# Reading a Carrier Domain Surface: A Nanobody Worked Through Its Mutants

One serine sets this site apart. In carrier domains, a conserved serine holds the flexible arm that ferries cargo between enzymes, and the binder studied here sits directly over it. The target is a carrier domain-containing protein from Bacteria, possibly one domain of a longer chain.

Target sequence: MSYFRGVQRPELVSMEAIVKRYLSERLLIEFDGESGVDADSDLFQLGLMDSQAYVELIQFVEREFGLRFTDEELLSNVVVSLSGIVSLVSGAMDERARQNALRG

That serine is Ser51. Around it the target offers a greasy surface, made by Phe44, Tyr54, Val55, Leu74, Leu75 and Val78. Polar and acidic groups border it: Gln52, Glu56, Asp50 and Asp71.

The binder is a nanobody, a single antibody domain that grips with three loops, CDR1, CDR2 and CDR3. Its residues are numbered sequentially along the chain shown, not by an antibody scheme.

Starting binder sequence: QVQLQESGGGLEQPGGSLRLSCATSGVDFNLAFIGWYRQAPGKQRELVATFLGSRSTIYADFVEGRFTISRDNAKNTVYLQMNGLRPEDTAVYYCHATVLTGSGNRGQQYWGQGTQVTVSS

The predicted pose of the binder on its target:
């Protein structure tokens, strides 16, 4: 599934802010300005995140947004950037909304 | 170049034990998910156990506490200790890594050649 123009809805700005705050406060990642790190930067290649930090980020996302990723999803759909994380979260929330509507 | 090479497979009796080894090169264990999958004839490949981080591991339900994944970072080696072997554990066991750095926006997956484990019935 592809995103139209990369900007979806005002709630995505809020998701980005929440995730960015977590990355800044927990992992001490400085976004924008003098750092040169932006929403599309590969946080692993830059040495700003490792595999354990990624697992903890996913646990935060699950708690914060009420999501549950399967083992297959975690192992096969790794994202490396802030924008990637936002896309992962929004896609999972849209899927949960579709599944809830079908359950009746 | 990422390389994964398994060893330690063989023939065992039910209730026996084996230790599989996966020698790695080109993999930083702090920047990878690394573990074991298996595939029995005519079945889909399935996860056995994997590291997701230095303190995070997953085991498939069928393991039932019988297998233990471990690693030696100094030797760049991942192990699978298999105890209480059963005939249904008969499969080719593959070392697998998702490497979280390198080219592209997504992790890259790598597979070893596999090692055969056979548990006599």
């Amino acid at each position: 599934m592809s995103y139209f123009r990369g900007v979806q809805r005002p709630e995505l700005v809020s998701m980005e802010a929440i995730v960015k705050r977590y990355l800044s406060e927990r992992l001490l990642i400085e976004f924008d300005g003098e750092s040169g790190v932006d929403a599309d930067s590969d946080l692993f290649q830059l040495g700003l995140m490792d595999s354990q930090a990624y697992v903890e980020l996913i646990q935060f996302v699950e708690r914060e947004f009420g999501l549950r990723f399967t083992d297959e999803e975690l192992l096969s759909n790794v994202v490396v950037s802030l924008s990637g994380i936002v896309s992962l979260v929004s896609g999972a929330m849209d899927e949960r909304a579709r599944q809830n509507a079908l359950r009746g | 170049q990422v390389q994964l090479q398994e060893s330690g497979g063989g023939l065992e009796q039910p209730g026996g034990s084996l230790r599989l080894s996966c020698a790695t090169s080109g993999v930083d264990f702090n920047l990878a998910f690394i573990g074991w999958y298996r595939q029995a004839p005519g079945k889909q490949r399935e996860l056995v156990a994997t590291f997701l981080g230095s303190r995070s591991t997953i085991y498939a339900d069928f393991v039932e506490g019988r297998f233990t994944i471990s690693r030696d970072n100094a030797k760049n080696t991942v192990y699978l200790q298999m105890n209480g072997l059963r005939p249904e554990d008969t499969a080719v066991y593959y070392c697998h890594a998702t490497v979280l750095t390198g080219s592209g926006n997504r992790g890259q997956q790598y597979w070893g050649q596999g090692t055969q484990v056979t548990v006599s019935s």

Structures and outcomes alike are computed here; nobody has measured any binding. Each mutant is compared with the parent, meaning the best design so far. A mutant that comes out ahead becomes the next parent; otherwise the parent stays.

## 1. A32Y and S54H

This mutant carries A32Y in CDR1 and S54H in CDR2, and it comes out behind the parent in the prediction. The parent stays. In the parent, the backbone of binder Ser54 hydrogen-bonds to the target's Gln52; His54 loses that bond and only grazes Gln52. Tyr32, like Ala32 before it, makes slight contact with Ser51. Nearby, binder Leu31 no longer rests against Asp50. Histidine is much larger than serine, which may disturb this tight spot, though the two edits cannot be separated.

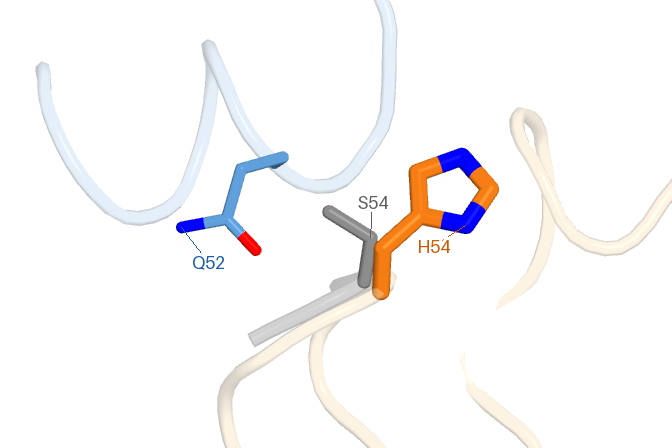
Close-up of S54H beside the target's Gln52, with the old side chain in gray, the new one in orange and the target in blue. In every panel, a dashed line is a polar contact in that particular model; a bond that most other predictions lack is treated as absent in the text.

## 2. S54N, L100K and R106L

Three edits come together: S54N in CDR2, then L100K and R106L in CDR3. The mutant comes out far behind in the prediction, and the parent is kept. In the parent, Leu100 lies against the target's Phe44, Ser51 and Val78, Arg106 hydrogen-bonds to Asn77, and the Ser54 backbone bonds to Gln52. For the mutant, the model finds no placement it can trust, so no new contacts can be read. A likely contributor is Lys100, which would put a positive charge against a greasy surface.

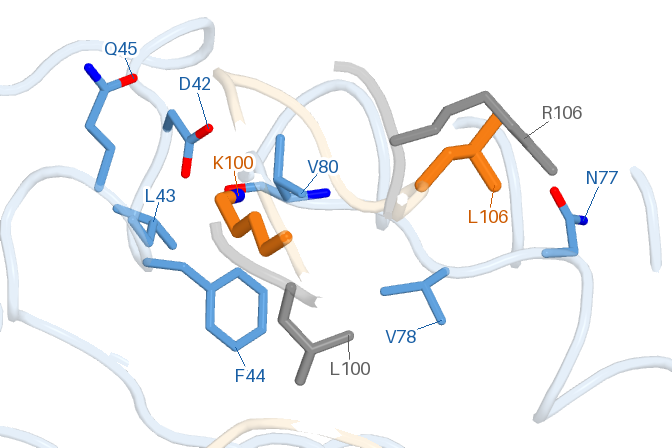
Close-up of L100K and R106L, laid onto the earlier design's pose, near the target's Phe44, Asn77 and Val78.

## 3. N105Q and R106Q

Both edits, N105Q and R106Q, fall in CDR3, and the mutant comes out ahead in the prediction. It becomes the parent. Asn105 had only light contact with the target's Val78, Val79 and Val80. Gln105 now shares a backbone-to-backbone hydrogen bond with Val80 and forms another hydrogen bond to Ser81. Gln106 gives up arginine's bond to Asn77 and merely skims Ser76, Asn77 and Val78. Perhaps the longer, polar Gln105 repays what position 106 loses, but the pair was tried only as a pair.

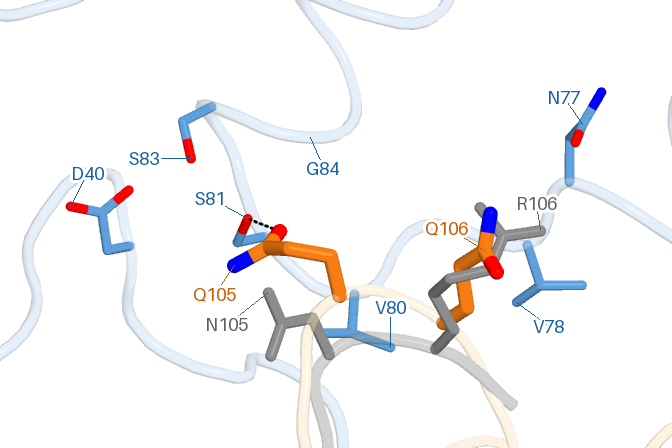
Close-up of N105Q and R106Q near the target's Asn77, Val80 and Ser81.

## 4. L52Y, R55S and L100I

The edits are L52Y and R55S in CDR2 and L100I in CDR3. In the prediction this mutant comes out far behind, leaving the parent in place. Tyr52 keeps leucine's contacts with the target's Val55, Leu74 and Leu75, and Ile100 keeps those with Phe44, Ser51 and Val78. Position 55 changes more. Arg55 formed a salt bridge with Glu56 and lay along Gln52; Ser55 has only hydrogen bonds to Gln52. Binder Ser56 also loses its hydrogen bonds to Gln52, and Phe33 its contact with Leu75. New contacts from Thr98 and Gly107 to Val78 do not make up the difference. The lost charge pairing is a plausible part of the cost.

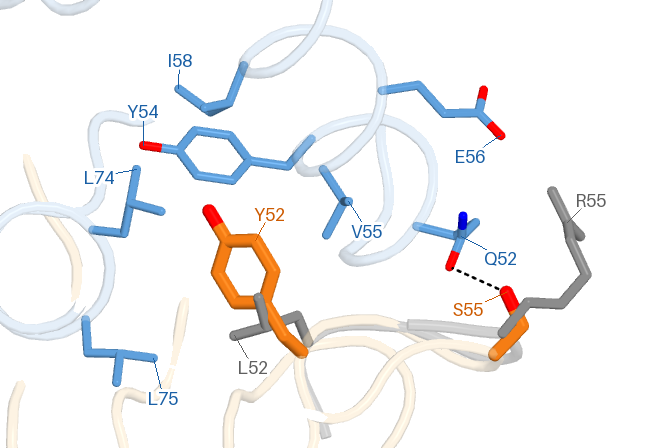
Close-up of L52Y and R55S near the target's Gln52, Val55, Glu56 and Leu75.

## 5. F29Y and S56T

With F29Y in CDR1 and S56T in CDR2, the mutant comes out level with the parent in the prediction, and the parent stays. Residue 29 touches the target's Ser51 only lightly, before and after. Thr56 keeps both of serine's hydrogen bonds to Gln52 and adds contact with Val55. Against that, binder Leu52 leaves Leu74, Thr101 leaves Phe44, and Gln105 loses its bond to Ser81. Threonine has serine's hydroxyl plus a methyl group, which probably explains why position 56 accepts it.

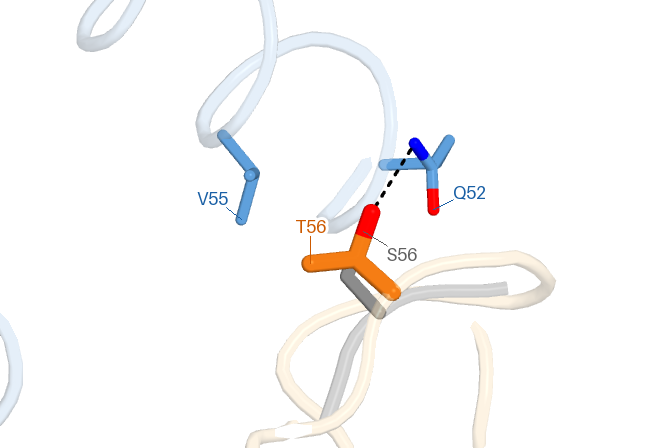
Close-up of S56T beside the target's Gln52 and Val55.

## 6. L31N and I58K

L31N alters CDR1 and I58K alters CDR2. Together they come out far behind in the prediction, and the parent is retained. Leu31 had rested on the target's Asp50; Asn31 has only faint contact with Phe44, Met49, Asp50 and Ser51. Lys58 still lies against Asp71, as Ile58 did, and adds a salt bridge to it. Binder Gln109 also reaches Ser76, while Ser56 loses its backbone bond to Gln52. An attractive new charge pair is evidently not enough here. Swapping greasy Leu31 for a polar residue may contribute, but Lys58 cannot be cleared.

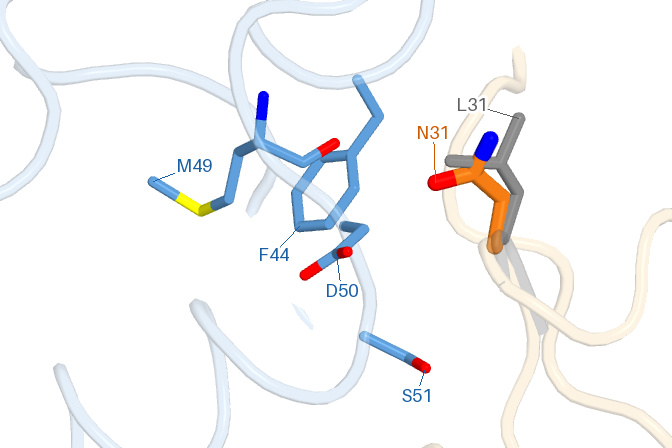
Close-up of L31N near the target's Phe44, Met49, Asp50 and Ser51.

## 7. S54K and Q105V

This mutant combines S54K in CDR2 with Q105V in CDR3, and comes out behind in the prediction. The parent does not change. Lys54 keeps the backbone hydrogen bond to the target's Gln52. Val105 keeps the backbone pairing with Val80 but loses the bond to Ser81. So few lost contacts explain the drop only in part. Lysine is long and charged where serine is small, and that may carry a cost of its own.

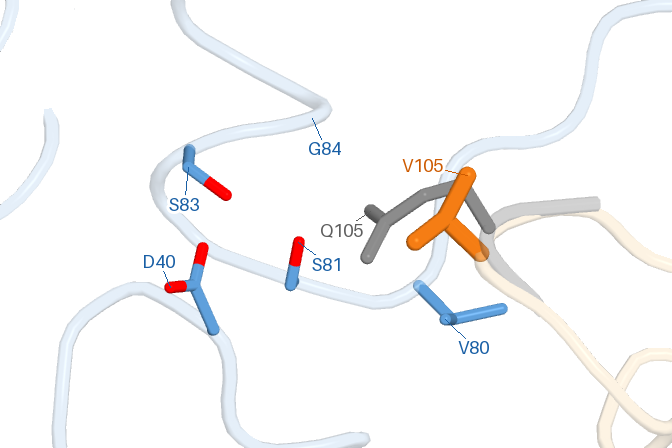
Close-up of Q105V near the target's Val80 and Ser81.

## 8. G53T, S56N and L100W

G53T and S56N sit in CDR2, L100W in CDR3. The mutant comes out far behind in the prediction, so the parent carries on. In the parent, Gly53 brushes the target's Ser51 and Gln52, Ser56 makes two hydrogen bonds to Gln52, and Leu100 lies on Phe44, Ser51 and Val78. The mutant's modelled position is too uncertain to show what replaces them. Tryptophan is greasy like leucine but far bulkier, so it may not fit where Leu100 does. Its two companions could matter as much.

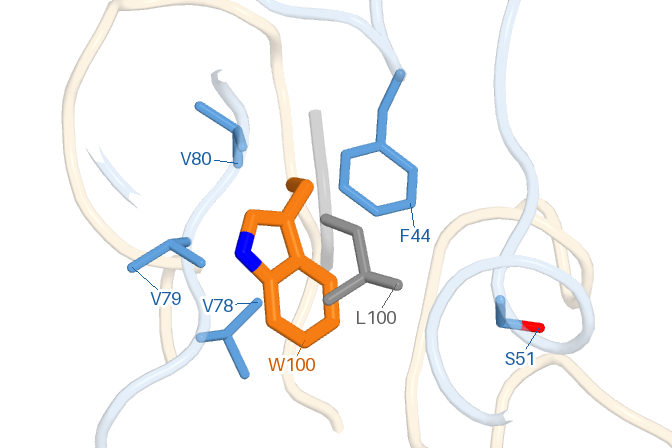
Close-up of L100W, laid onto the earlier design's pose, near the target's Phe44, Ser51 and Val78.

## 9. F29S, S56A and I58M

Here F29S changes CDR1, while S56A and I58M change CDR2. The mutant comes out far behind in the prediction; the parent stands. Phe29 had little contact to lose, only a light touch on the target's Ser51. Ser56 held Gln52 with two hydrogen bonds, and Ile58 rested against Asp71. The model offers no dependable pose for the new side chains. Alanine lacks serine's hydroxyl and cannot replace its side-chain bond, which may be one factor among the three edits.

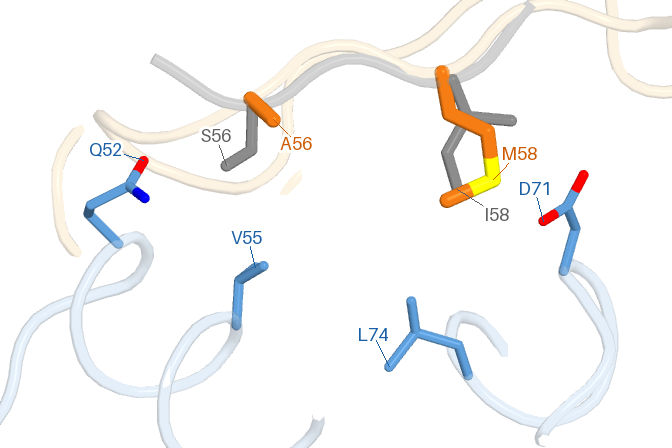
Close-up of S56A and I58M, laid onto the earlier design's pose, near the target's Gln52, Val55 and Asp71.

## 10. L100F and Q105M

Both edits, L100F and Q105M, lie in CDR3. The mutant comes out level in the prediction, and the parent stays. Phe100 keeps leucine's contacts with the target's Phe44, Ser51 and Val78 and adds Tyr54. Met105 drops the hydrogen bonds to Val80 and Ser81, leaving slight contact with Asp40, Val80 and Ser81. Binder Thr98 now reaches Val78. Phenylalanine is still greasy, so it plausibly suits this surface, with gains and losses roughly cancelling.

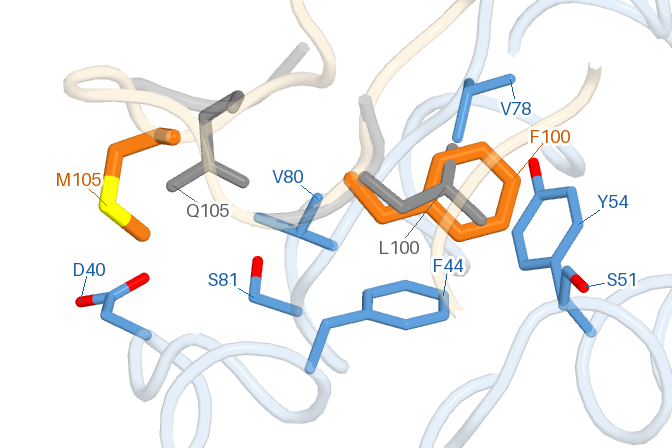
Close-up of L100F and Q105M near the target's Phe44, Tyr54, Val78 and Val80.

## 11. N30E and F33L

N30E and F33L both alter CDR1, and the mutant comes out far behind in the prediction. The parent remains. Asn30 hydrogen-bonds to the target's Ser51 through its backbone, and Phe33 covers Ser51, Tyr54, Val55, Leu75 and Val78, the broadest contact of any binder side chain. The mutant has no pose firm enough to interpret. Leucine is smaller than phenylalanine and not aromatic, so it may cover less of this surface; what Glu30 adds to the loss is unknown.

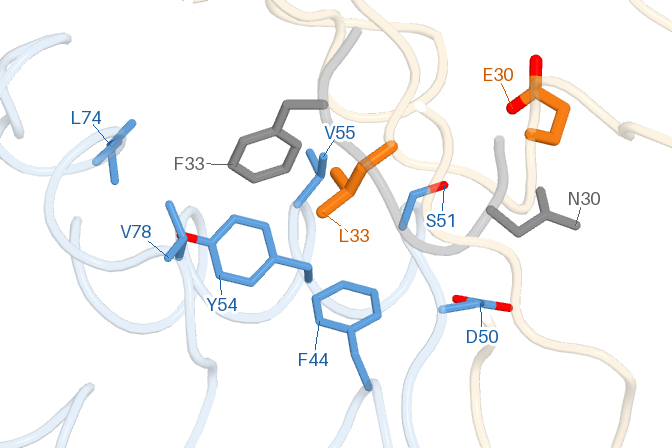
Close-up of F33L and N30E near the target's Ser51, Tyr54, Val55 and Val78.

## 12. S54P, L100R and G107E

The edits are S54P in CDR2 and L100R and G107E in CDR3. This mutant, too, comes out far behind in the prediction, and the parent is unchanged. It puts at risk the Ser54 backbone bond to the target's Gln52, Leu100's contacts with Phe44, Ser51 and Val78, and Gly107's light touch on Val78. No reliable arrangement emerges from the model. Arg100, like Lys100 in mutant 2, would set a positive charge on greasy residues, a likely but unisolated cause.

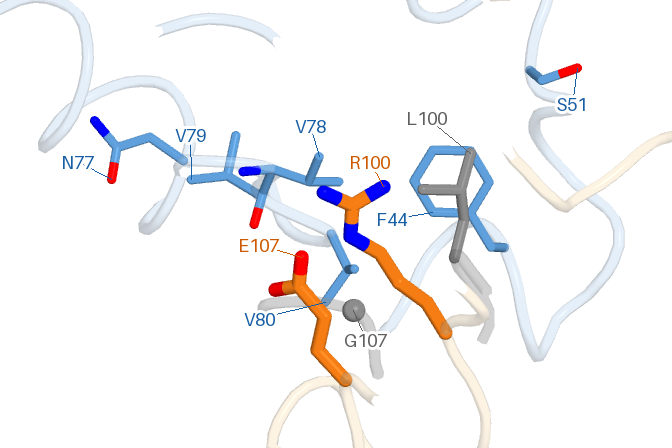
Close-up of L100R and G107E, laid onto the earlier design's pose, near the target's Phe44, Ser51 and Val78.

## 13. L52I, T98I and Q105N

L52I in CDR2 joins T98I and Q105N in CDR3, and the mutant comes out ahead in the prediction. It is the new parent. Ile52 keeps the target's Val55 but gives up Leu74 and Leu75. Ile98 now lies firmly against Leu75, which Thr98 only skimmed. Asn105, the starting residue restored, loses the hydrogen bonds to Val80 and Ser81 and keeps light contact around Val80. Isoleucine is greasier than threonine, so Ile98 may suit Leu75 better, but no single edit can claim the gain.

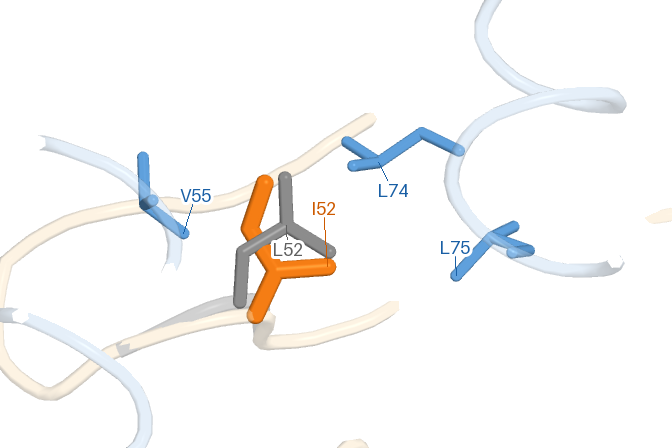
Close-up of L52I near the target's Val55, Leu74 and Leu75.

## 14. T50I and T101S

With T50I in CDR2 and T101S in CDR3, the mutant comes out ahead in the prediction and becomes the parent. The contacts scarcely change: residue 50 rests on the target's Leu75 before and after, and residue 101 on Phe44. They therefore do not explain the gain by themselves. One inference is that greasy Ile50 matches Leu75 better than the more polar threonine did.

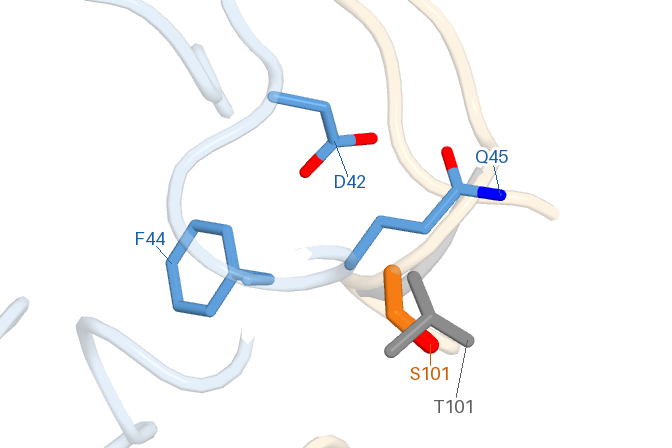
Close-up of T101S near the target's Asp42, Phe44 and Gln45.

## 15. G53T and I58K

Both edits, G53T and I58K, are in CDR2. The mutant comes out far behind in the prediction, and the parent stays. Thr53 gains contact with the target's Gln52 and Val55, and Lys58 still lies against Asp71. CDR3 gains hydrogen bonds as well, from Asn105 to Val80, Gln106 to Asn77 and Gly107 to Val78. Yet Ser54 and Arg55 both lose their backbone bonds to Gln52, and Arg55 no longer lies along it. Threonine adds bulk where glycine has no side chain, which may push this loop out of place.

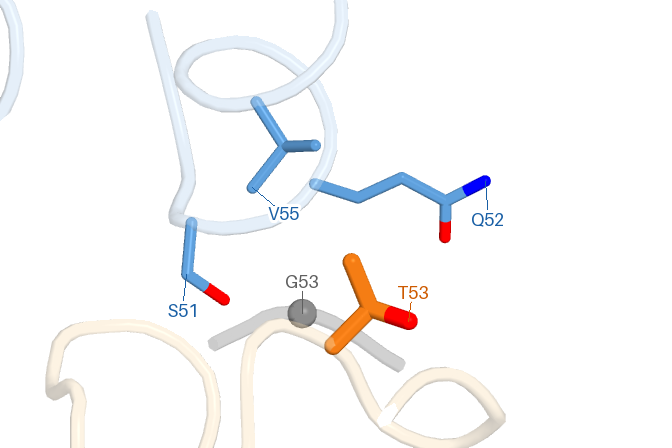
Close-up of G53T near the target's Ser51, Gln52 and Val55.

## 16. L31N, S56R and L100P

L31N, S56R and L100P place one edit in each loop. The mutant comes out far behind in the prediction, with the parent retained. The parent's Leu31 rests on the target's Phe44 and Asp50, Ser56 bonds twice to Gln52, and Leu100 covers Phe44, Ser51 and Val78. The model cannot place the mutant with confidence. Polar Asn31 again replaces a greasy residue, as in mutant 6, and may again contribute, but each time it had company.

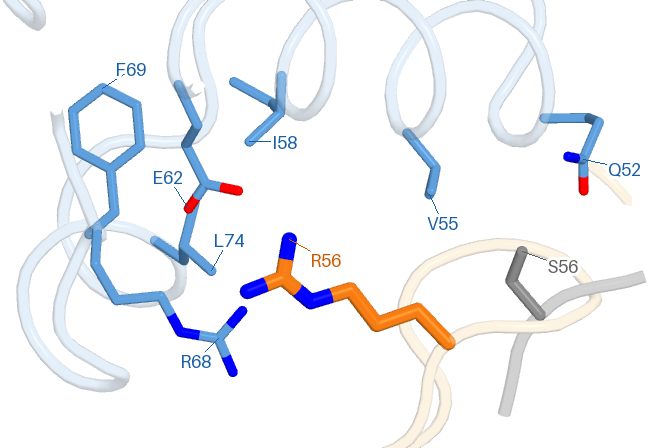
Close-up of S56R near the target's Gln52, Val55, Glu62 and Arg68.

## 17. I52P and S101Y

I52P changes CDR2 and S101Y changes CDR3; the mutant comes out far behind in the prediction. The parent holds. Pro52 still touches the target's Val55, and Tyr101 covers Phe44 and adds Gln45. Asn105 and Gly107 gain backbone pairings with Val80 and Val78. The losses are in CDR2, where Ser54 and Arg55 give up their backbone bonds to Gln52. Tyrosine is far larger than serine and may shift the binder, though Pro52 lies closer to the lost bonds.

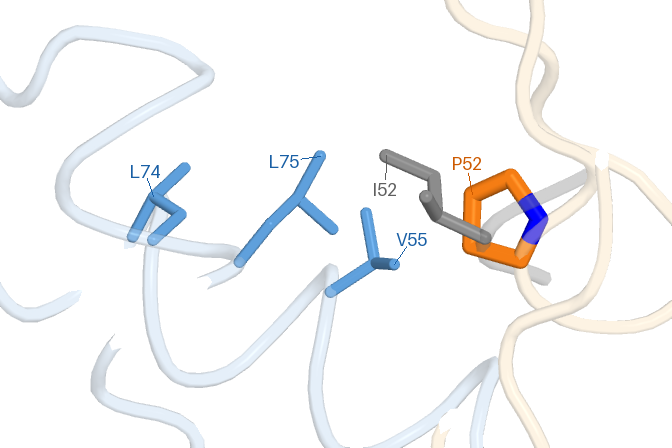
Close-up of I52P near the target's Val55, Leu74 and Leu75.

## 18. R55H and S56H

Neighbors in CDR2 change together, R55H and S56H, and the mutant comes out behind in the prediction. The parent stays. His55 keeps the backbone bond to the target's Gln52 but loses arginine's contact along Gln52 and its salt bridge with Glu56. His56 bonds to Gln52 and Gln59 and touches Val55, without serine's backbone bond. Histidine is usually less positively charged than arginine, so a weaker match to Glu56 is a reasonable inference.

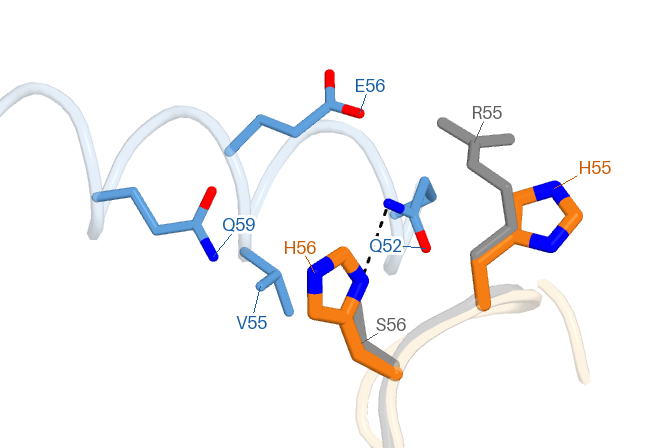
Close-up of S56H and R55H near the target's Gln52, Val55, Glu56 and Gln59.

## 19. S101G and G107N

S101G and G107N both fall in CDR3, and the mutant comes out ahead in the prediction, becoming the parent. Gly101 gives up serine's hold on the target's Phe44 for light contact with Asp42, Phe44 and Val80. Asn107 does more than Gly107, which only brushed Val78: its side chain hydrogen-bonds to the Val78 backbone and lies against that residue. Binder Asn105 also settles on Val80. Asparagine's polar side chain offers a bond that glycine has no side chain to make, a plausible source of the gain.

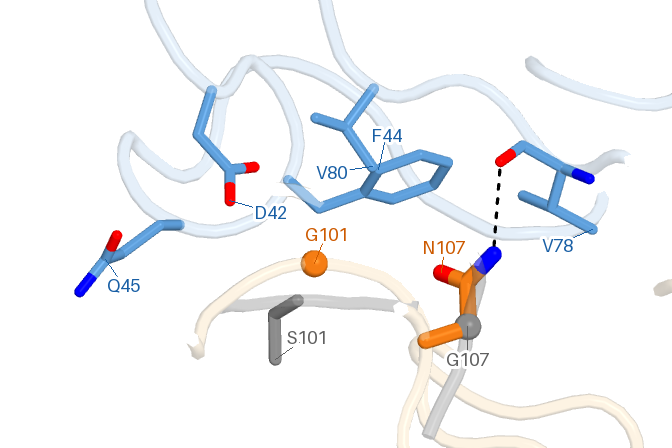
Close-up of S101G and G107N near the target's Phe44, Val78 and Val80.

## The best design

Mutant 19 is the best design overall, and it comes out far ahead of the start in the prediction. It differs from the start by T50I, L52I, T98I, T101G, R106Q and G107N; position 105 is asparagine again.

Final binder sequence: QVQLQESGGGLEQPGGSLRLSCATSGVDFNLAFIGWYRQAPGKQRELVAIFIGSRSTIYADFVEGRFTISRDNAKNTVYLQMNGLRPEDTAVYYCHAIVLGGSGNQNQQYWGQGTQVTVSS

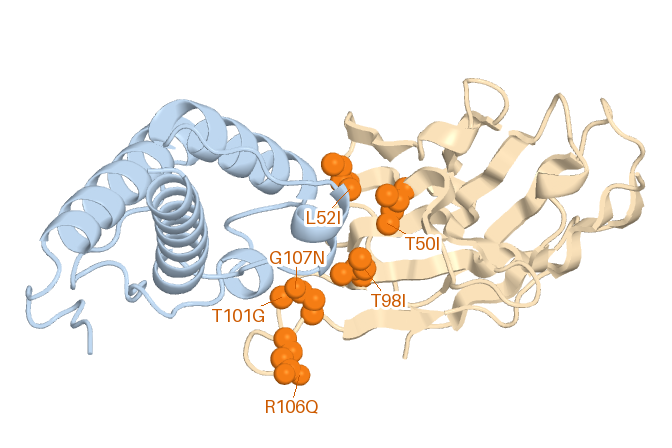
The whole final complex, with the target in pale blue, the binder in pale orange and the side chains that differ from the start as orange spheres.

## What this target wants from a binder

The predictions favor a greasy center. Phe33 and Leu100 cover the surface around Ser51, Phe44 and Val78. Phe100 is tolerated, while mutants with lysine, arginine, tryptophan, proline or isoleucine there all fall far behind, always alongside other edits. Leu31 looks worth keeping, since both mutants with Asn31 fall far behind. Isoleucines at 50, 52 and 98 suit Val55 and Leu75, though each arrived with partners.

CDR2 needs small residues and one positive charge. Gly53 and Ser54 are best left alone: every mutant that changes either comes out behind. Arg55 pairs with Glu56, and both mutants without it lose ground. Position 56 favors a small hydroxyl side chain, serine or threonine. Ile58 is safer than lysine, even beside Asp71.

In CDR3, position 101 favors something small, and Asn107 can bond to the Val78 backbone. Position 105 is more forgiving: asparagine, glutamine and methionine all appear in mutants that hold level or gain.

What to avoid, then, is charge on the greasy center, bulk in the tight CDR2 turn, and trust in a single new contact. Several mutants gain a salt bridge or hydrogen bonds and still fall far behind. Because most edits came in company, these remain predicted preferences, not proven rules.